The target is a nucleotidyltransferase domain-containing protein from Rhizobium.

Target sequence: MRVATSEIPAGARAVLAIAKEVFGGHLQAVYLHGSAIAGGLRPQSDVDVLAIIDLPMTDSMRKCLLARLLEVSGRHPVLPGAPRCIELMVFLKDRLAAPVFPVCGEFIYGEWLRDSFEAGGLPVPHCDPDITLVLAQARQQALTLLGPAPGDLLAEVPAGDRTRSAGGAAGLACQSAWR

Starting minibinder sequence: MVTKEQKEEIVLQKWLKRYDELKKEDPNLTVNEFLWIALNSFLDKYGLTVESLSFEDAEVFRNAMKEFRKIIYSQ

Predicted structure:
């Protein structure tokens, strides 16, 4: 289904344009996901974008992409009239087709990291537990901004192949609100 | 009825308290290790997988994880 341009958040359009400039022909797909797809953007909701590339990022690409995102992303906390905060996760295509869990992002941008970036930090590959949730949700309900449908690139999370739990930590229950 | 936002706040507050308790017992505990345990404990307790979570429940966990990180990393 075609989505009207006015339904795509300005931040998502900006990220798409930036990704095209930085990655060129290596850019395989861009997806909008999260609250924008659920129809429930709250005033503080991020614009959540996934990008899929077929070649590992160089440090030059990382610096360029980071500088562009710092310019377009709204700061936290979001003020009336200000741009929304952007979350961008970039993944290597080959890692997604037959993923080894935990899945690592090639580049992750979020406003909770801005101070680190402004102090000279550079996004490098790392793995977060929420990546598994992001990929599963995007496979089901992401909006394609560029490239093939999410089901063509994003593998299902296997029922028996959960991410490894950390040794030594006690279990945690977060359950009462669901009952 | 509990709203999505209320679930997020309940999860967040329980996680902040539990993380603080576990960090005292194991000062080397990382945020990622904690969040993996928290997610897997919930999935195991209710017989769920990441794929079987409703979109709303998965979003609750994603939002709680983002806010958890914002709080912990600002310290």
């Amino acid at each position: 289904m075609r989505v009207a341009t006015s339904e795509i958040p300005a931040g998502a359009r900006a990220v798409l344009a930036i990704a095209k400039e930085v990655f060129g022909g290596h850019l395989q797909a861009v997806y909008l996901h999260g609250s924008a797809i659920a129809g429930g953007l709250r005033p503080q909701s991020d614009v959540d974008v996934l990008a899929i590339i077929d070649l590992p990022m160089t440090d030059s690409m990382r610096k360029c992409l980071l500088a562009r995102l710092l310019e377009v992303s709204g700061r936290h906390p979001v003020l009336p009239g200000a741009p929304r905060c952007i979350e961008l996760m970039v993944f290597l295509k080959d890692r997604l087709a037959a993923p080894v869990f935990p899945v690592c992002g090639e580049f992750i941008y979020g406003e909770w990291l801005r101070d680190s970036f402004e102090a000279g930090g550079l996004p490098v590959p790392h793995c977060d537990p929420d990546i598994t949730l992001v990929l599963a949700q995007a496979r089901q309900q992401a909006l394609t901004l560029l490239g093939p449908a999410p089901g063509d690139l994003l593998a299902e999370v296997p029922a028996g192949d959960r991410t490894r739990s950390a040794g030594g930590a006690a279990g945690l229950a977060c359950q009462s609100a669901w009952r | 009825m509990v709203t999505k936002e209320q679930k997020e706040e309940i999860v967040l507050q329980k996680w902040l308290k539990r993380y603080d308790e576990l960090k005292k017992e194991d000062p080397n505990l990382t945020v990622n290790e904690f969040l993996w345990i928290a997610l897997n404990s919930f999935l195991d307790k209710y017989g769920l997988t990441v794929e079987s979570l409703s979109f709303e429940d998965a979003e609750v966990f994603r939002n709680a994880m983002k806010e958890f990180r914002k709080i912990i990393y600002s310290q």

All structures described here, and every gain, loss or lack of change in binding, come from computation rather than measurement.

With the binder mutation R69F, in helix 3, predicted binding is improved. The arginine lies against target W112 and forms salt bridges with target D128 and D130, whereas the phenylalanine only grazes W112 and D128. The binder also shifts, gaining hydrogen bonds to target C127 and Q140 while losing a salt bridge to R42. The benefit may therefore come from this repositioning more than from the ring itself. This mutant becomes the parent sequence.

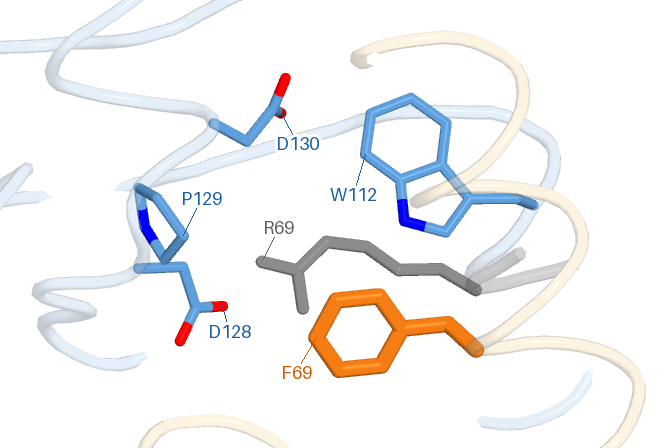
R69F with target W112, D128, P129 and D130, showing the old side chain in gray, the new one in orange and target residues in blue. Here and below, any dashes link polar atoms that lie close in one sampled model; the text counts only contacts that most of the models share.

Together, M65N and K70Y in helix 3 are predicted to stabilize the complex. At binder position 65, packing against target P129, D130 and L133 gives way to a hydrogen bond with D130. At position 70, the lysine rests on target W112, while the tyrosine also reaches H76 and E111. An amide suits an acidic neighbor and a broad ring suits aromatic ones, but the binder shifts again and neither mutation can be credited alone. Both are carried forward.

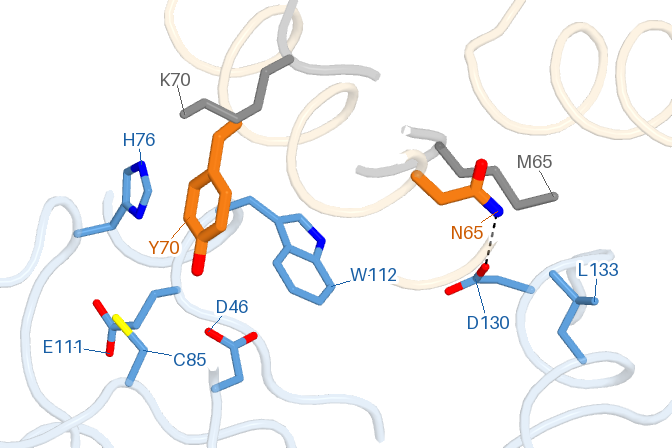
M65N and K70Y with target H76, E111, W112, D130 and L133.

Predicted affinity falls sharply with E67L, also in helix 3. The binder's glutamate makes only glancing contact with target H76, and the leucine mutant has no reliable docked structure. So slight a contact does not explain the loss, and the parent sequence is retained.

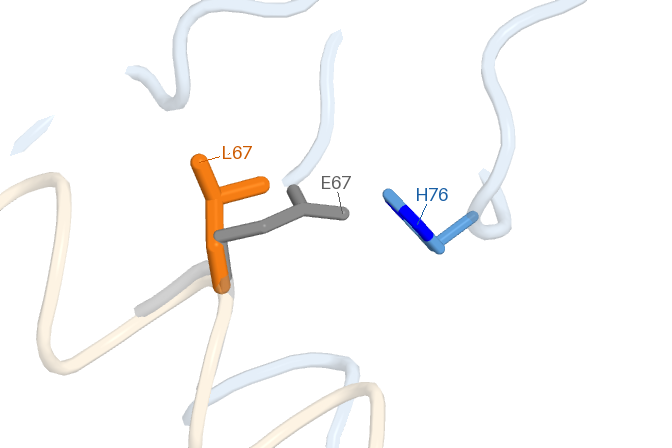
E67L near target H76, with the mutant superimposed on the parent's pose.

E59R, in the same helix, is predicted to destabilize the complex severely. The binder's glutamate packs against target G34 and hydrogen-bonds to S35, including its backbone, and to Q137. Arginine instead contacts target A38 and bonds to its backbone, while a salt bridge between binder E51 and target R139 disappears. The original site probably needs a hydrogen-bond acceptor, a role that the arginine side chain cannot fill. E59 is kept.

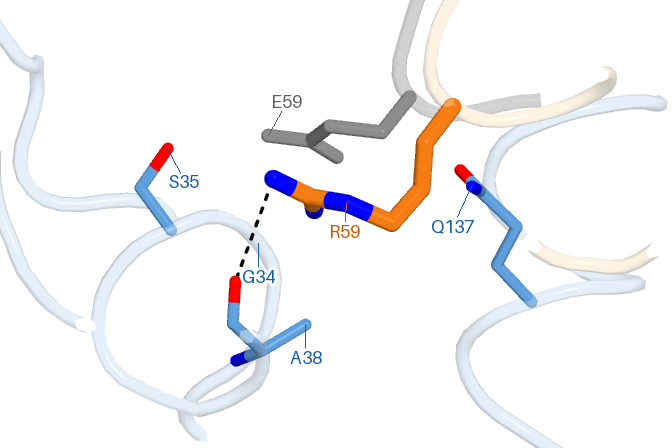
E59R with target G34, S35, A38 and Q137.

When L35F in helix 2 is combined with Y70E, predicted binding is greatly reduced. In the parent sequence, binder L35 sits against target P129, and binder Y70 covers target H76, E111 and W112. The mutant cannot be placed with confidence. Replacing a ring with a negative charge beside target E111 could be costly, as could extra bulk at position 35, but the effects are inseparable here. Both mutations are discarded.

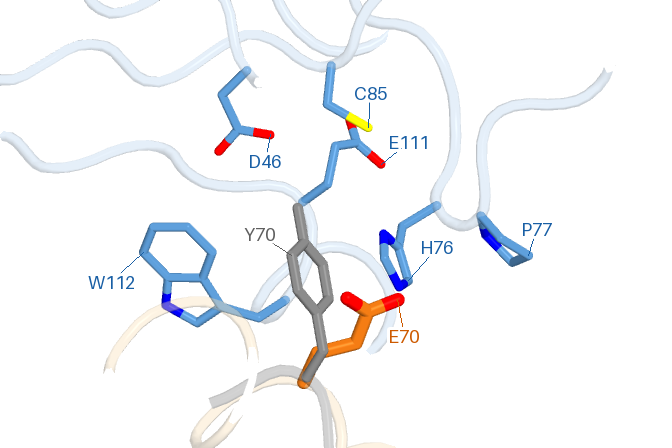
Y70E near target H76, E111 and W112, with the mutant overlaid on the parent's pose.

The mutation E67P brings a large fall in predicted affinity and is not adopted. The binder again gives up a marginal contact with target H76, and no dependable binding mode emerges. Proline may distort helix 3, but leucine fares badly too, which suggests that the glutamate contributes something its contacts do not reveal.

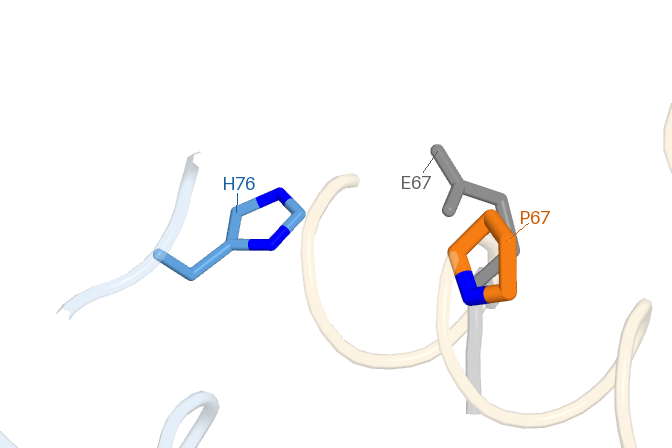
E67P beside target H76.

The helix 3 pair V60A and Y70F is predicted to destabilize the complex strongly. Binder V60 only brushes target W178, while binder Y70 lies against target H76, E111 and W112. The mutations remove just two methyl groups and a hydroxyl, yet leave the binder's placement uncertain. Either or both could be responsible, so this does not establish that the hydroxyl is essential. The parent sequence stands.

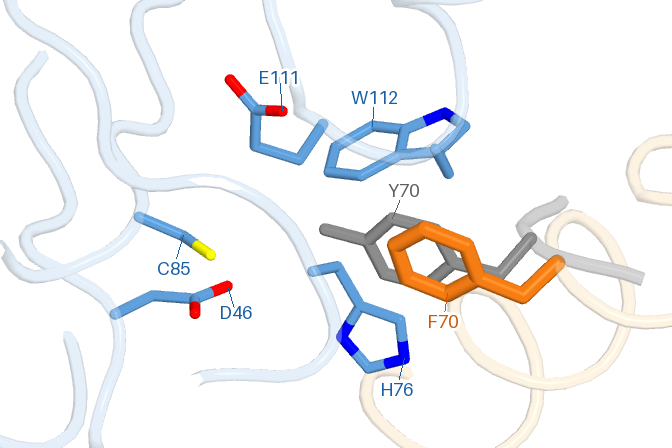
Y70F with target H76, E111 and W112.

For A58I, in helix 3, predicted affinity rises. The binder's alanine touches target Q137, and isoleucine extends that contact to L133 and A136. The larger hydrophobic side chain probably fills space along this target helix that a methyl group leaves open. Nearby, binder F55 gains packing against target G34 and loses it against Q140. I58 joins the parent sequence.

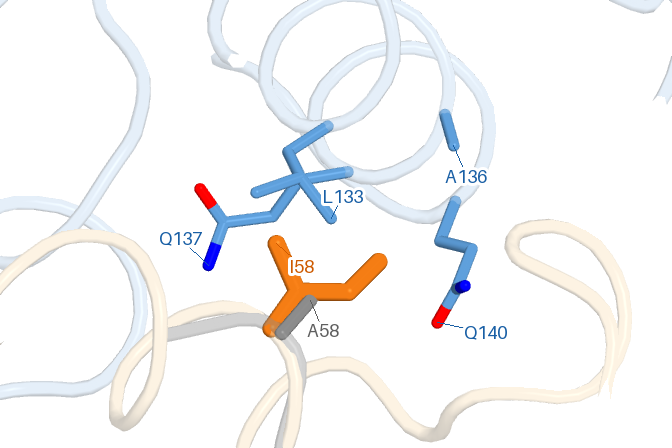
A58I with target L133, A136, Q137 and Q140.

With L35Y in helix 2, predicted binding is reduced. Tyrosine preserves the leucine's contact with target P129 and adds one with D130, but binder L39 loses its packing against target L133. The bulkier ring may disturb the neighboring hydrophobic fit, so the added contact brings no net benefit. Leucine stays.

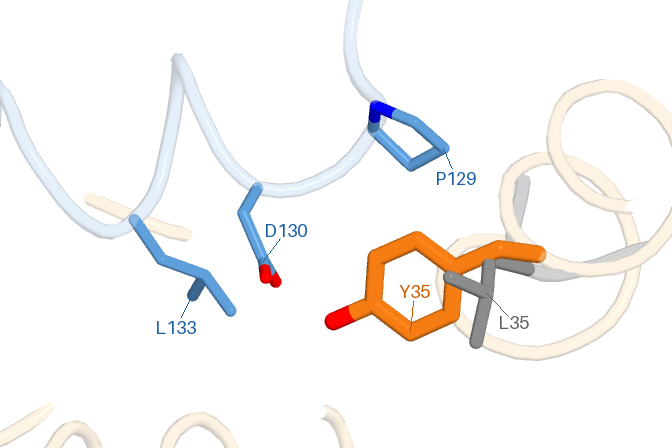
L35Y with target P129, D130 and L133.

Pairing E51M, in the loop before helix 3, with Y70A makes predicted affinity fall steeply. Binder E51 lies against the like-charged target E156, so methionine might be expected to relieve repulsion, while alanine removes the ring that contacts target H76, E111 and W112. The mutant has no trustworthy bound arrangement. Loss of the ring is a plausible cause, though it is not tested alone, and neither mutation is kept.

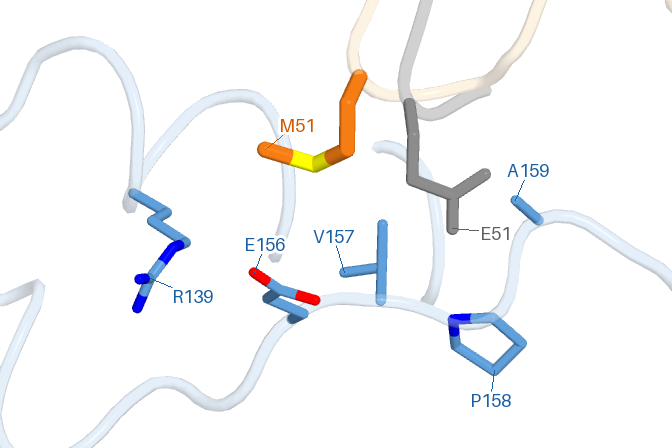
E51M with target R139, E156, V157 and A159.

E59K leaves predicted binding much reduced and is set aside. Lysine makes only faint contact with target S35 and Q137, where the binder's glutamate forms hydrogen bonds. Like arginine, it offers donors and a positive charge, supporting the inference that this site favors an acceptor.

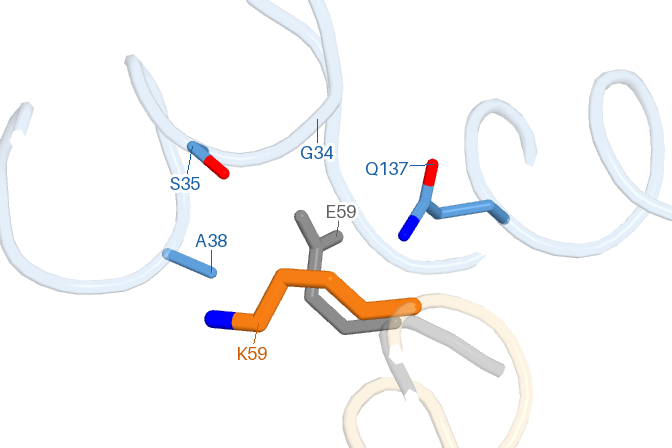
E59K with target G34, S35, A38 and Q137.

On reversion of binder position 69 by F69R, predicted binding is essentially unchanged. The phenylalanine now packs against target W112 and D130, while arginine keeps the W112 contact and restores the salt bridges to D128 and D130. Aromatic packing and charge pairing appear about equally useful in this background, so the earlier advantage of phenylalanine seems to depend on context. F69 remains in the parent sequence.

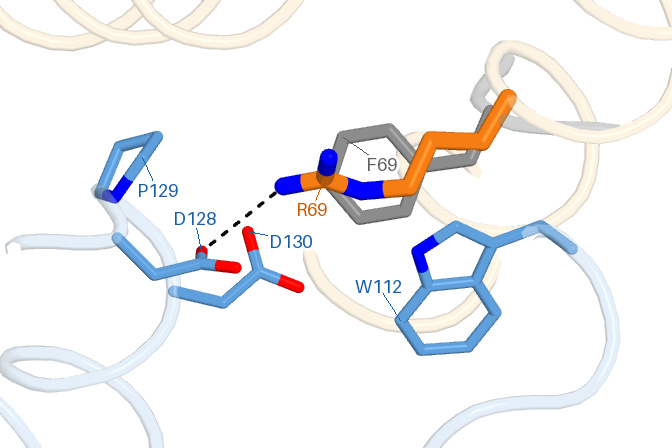
F69R with target W112, D128, P129 and D130.

N40S, in helix 2, has little effect on predicted affinity and is not carried forward. Neither side chain makes a persistent contact with the target, which probably explains the tolerance. Elsewhere, binder E59 loses its hydrogen bond to target Q137 and binder E51 loses its like-charge approach to target E156, without a clear net effect.

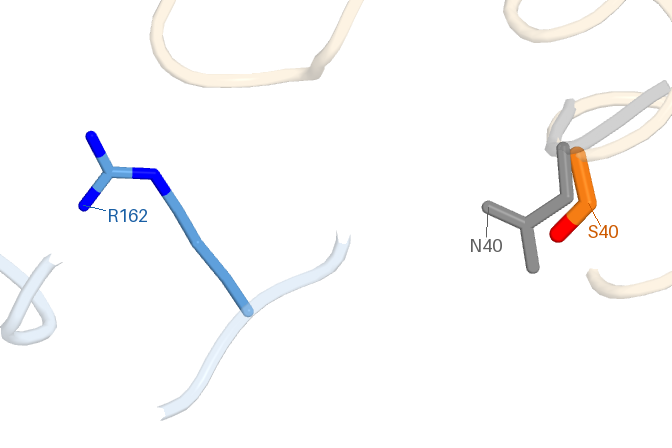
N40S with target R162.

Predicted binding is about the same after D44E, also in helix 2. The binder's aspartate scarcely reaches target R162, and the longer glutamate finds no lasting partner. The charge is conserved and there is little contact to lose. The parent sequence keeps D44.

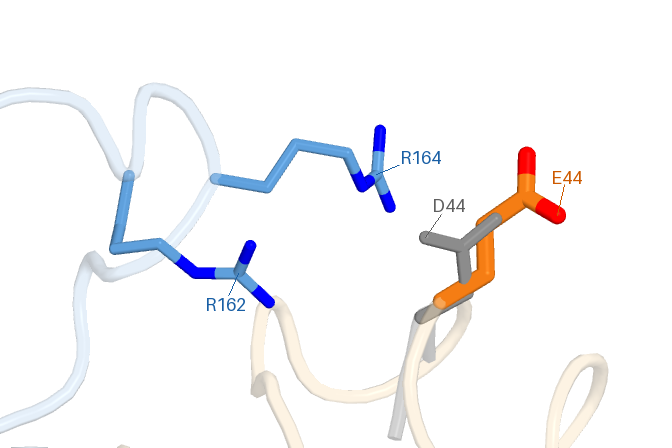
D44E with target R162 and R164.

In combination, the loop mutation L53E and Y70L are predicted to destabilize the complex greatly. Binder L53 hydrogen-bonds to target Q140 through its own backbone, which glutamate could in principle also do, while leucine at position 70 offers no ring to target H76 and W112. No convincing complex is obtained, and both mutations are dropped. Every replacement of Y70 has accompanied a large predicted loss, but always alongside a second mutation.

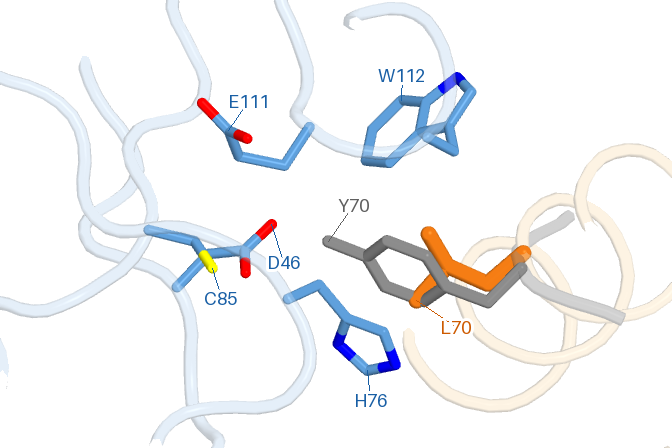
Y70L near target H76, E111 and W112, with the mutant placed in the parent's pose.

With E51M and R62L together, predicted affinity falls drastically, and the parent sequence is retained. Binder R62, in helix 3, forms salt bridges with target E87 and D130 and packs against L133 and V134. The mutant's position on the target is unresolved. Leucine cannot pair with those acids, a likely source of the loss, but E51M also removes the glutamate next to target E156 and appears in an earlier unfavorable pair, so it may share responsibility.

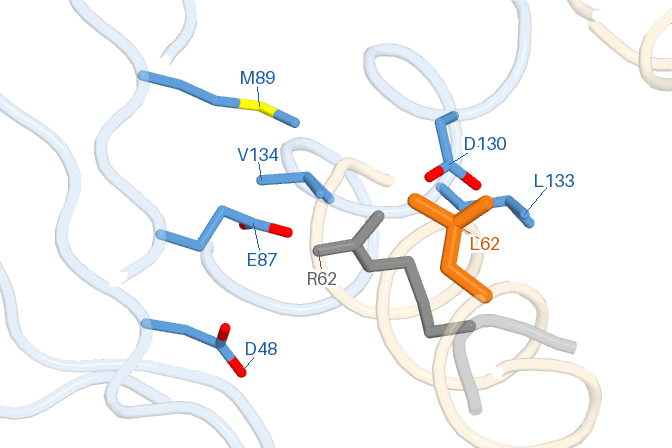
R62L near target E87, D130, L133 and V134, with the mutant superimposed on the parent's pose.

The best design carries A58I, M65N, R69F and K70Y. Its predicted binding is greatly improved over the starting design, and its interface is modelled with confidence.

Final sequence: MVTKEQKEEIVLQKWLKRYDELKKEDPNLTVNEFLWIALNSFLDKYGLTVESLSFEDIEVFRNANKEFFYIIYSQ

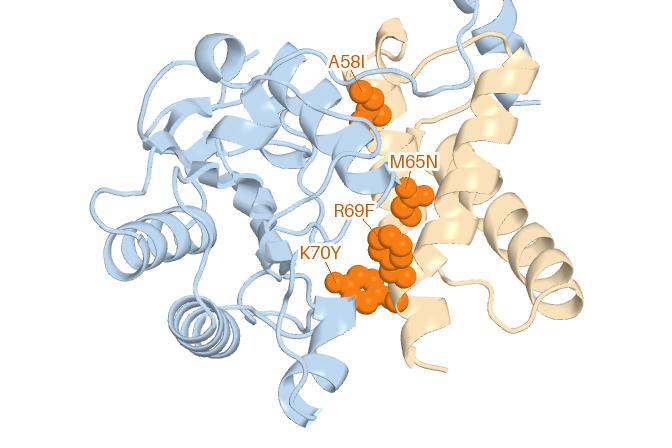
The final complex, with the target in pale blue, the binder in pale orange and side chains that differ from the start as orange spheres.

Against this target, the predictions favor an interface carried mainly by binder helix 3. Single mutations support a larger hydrophobic side chain at position 58, against target L133 and A136, and glutamate at 59, to accept hydrogen bonds around target S35. They also favor leucine over tyrosine at binder position 35 and, for unclear reasons, glutamate at 67. Binder position 69 accepts phenylalanine or arginine, and positions 40 and 44 tolerate the conservative changes tried.

Paired mutations suggest, less firmly, keeping binder R62 near target E87 and D130, binder N65 beside target D130, and binder Y70 against target H76 and W112. In the final model, binder K66 also pairs with target D46, D48 and E87, and binder F55 packs between target A38 and Q137, though neither is tested by mutation. The predictions argue against a positive charge at binder position 59, leucine or proline at 67, and an aromatic ring at 35, and they advise caution in replacing R62 or Y70.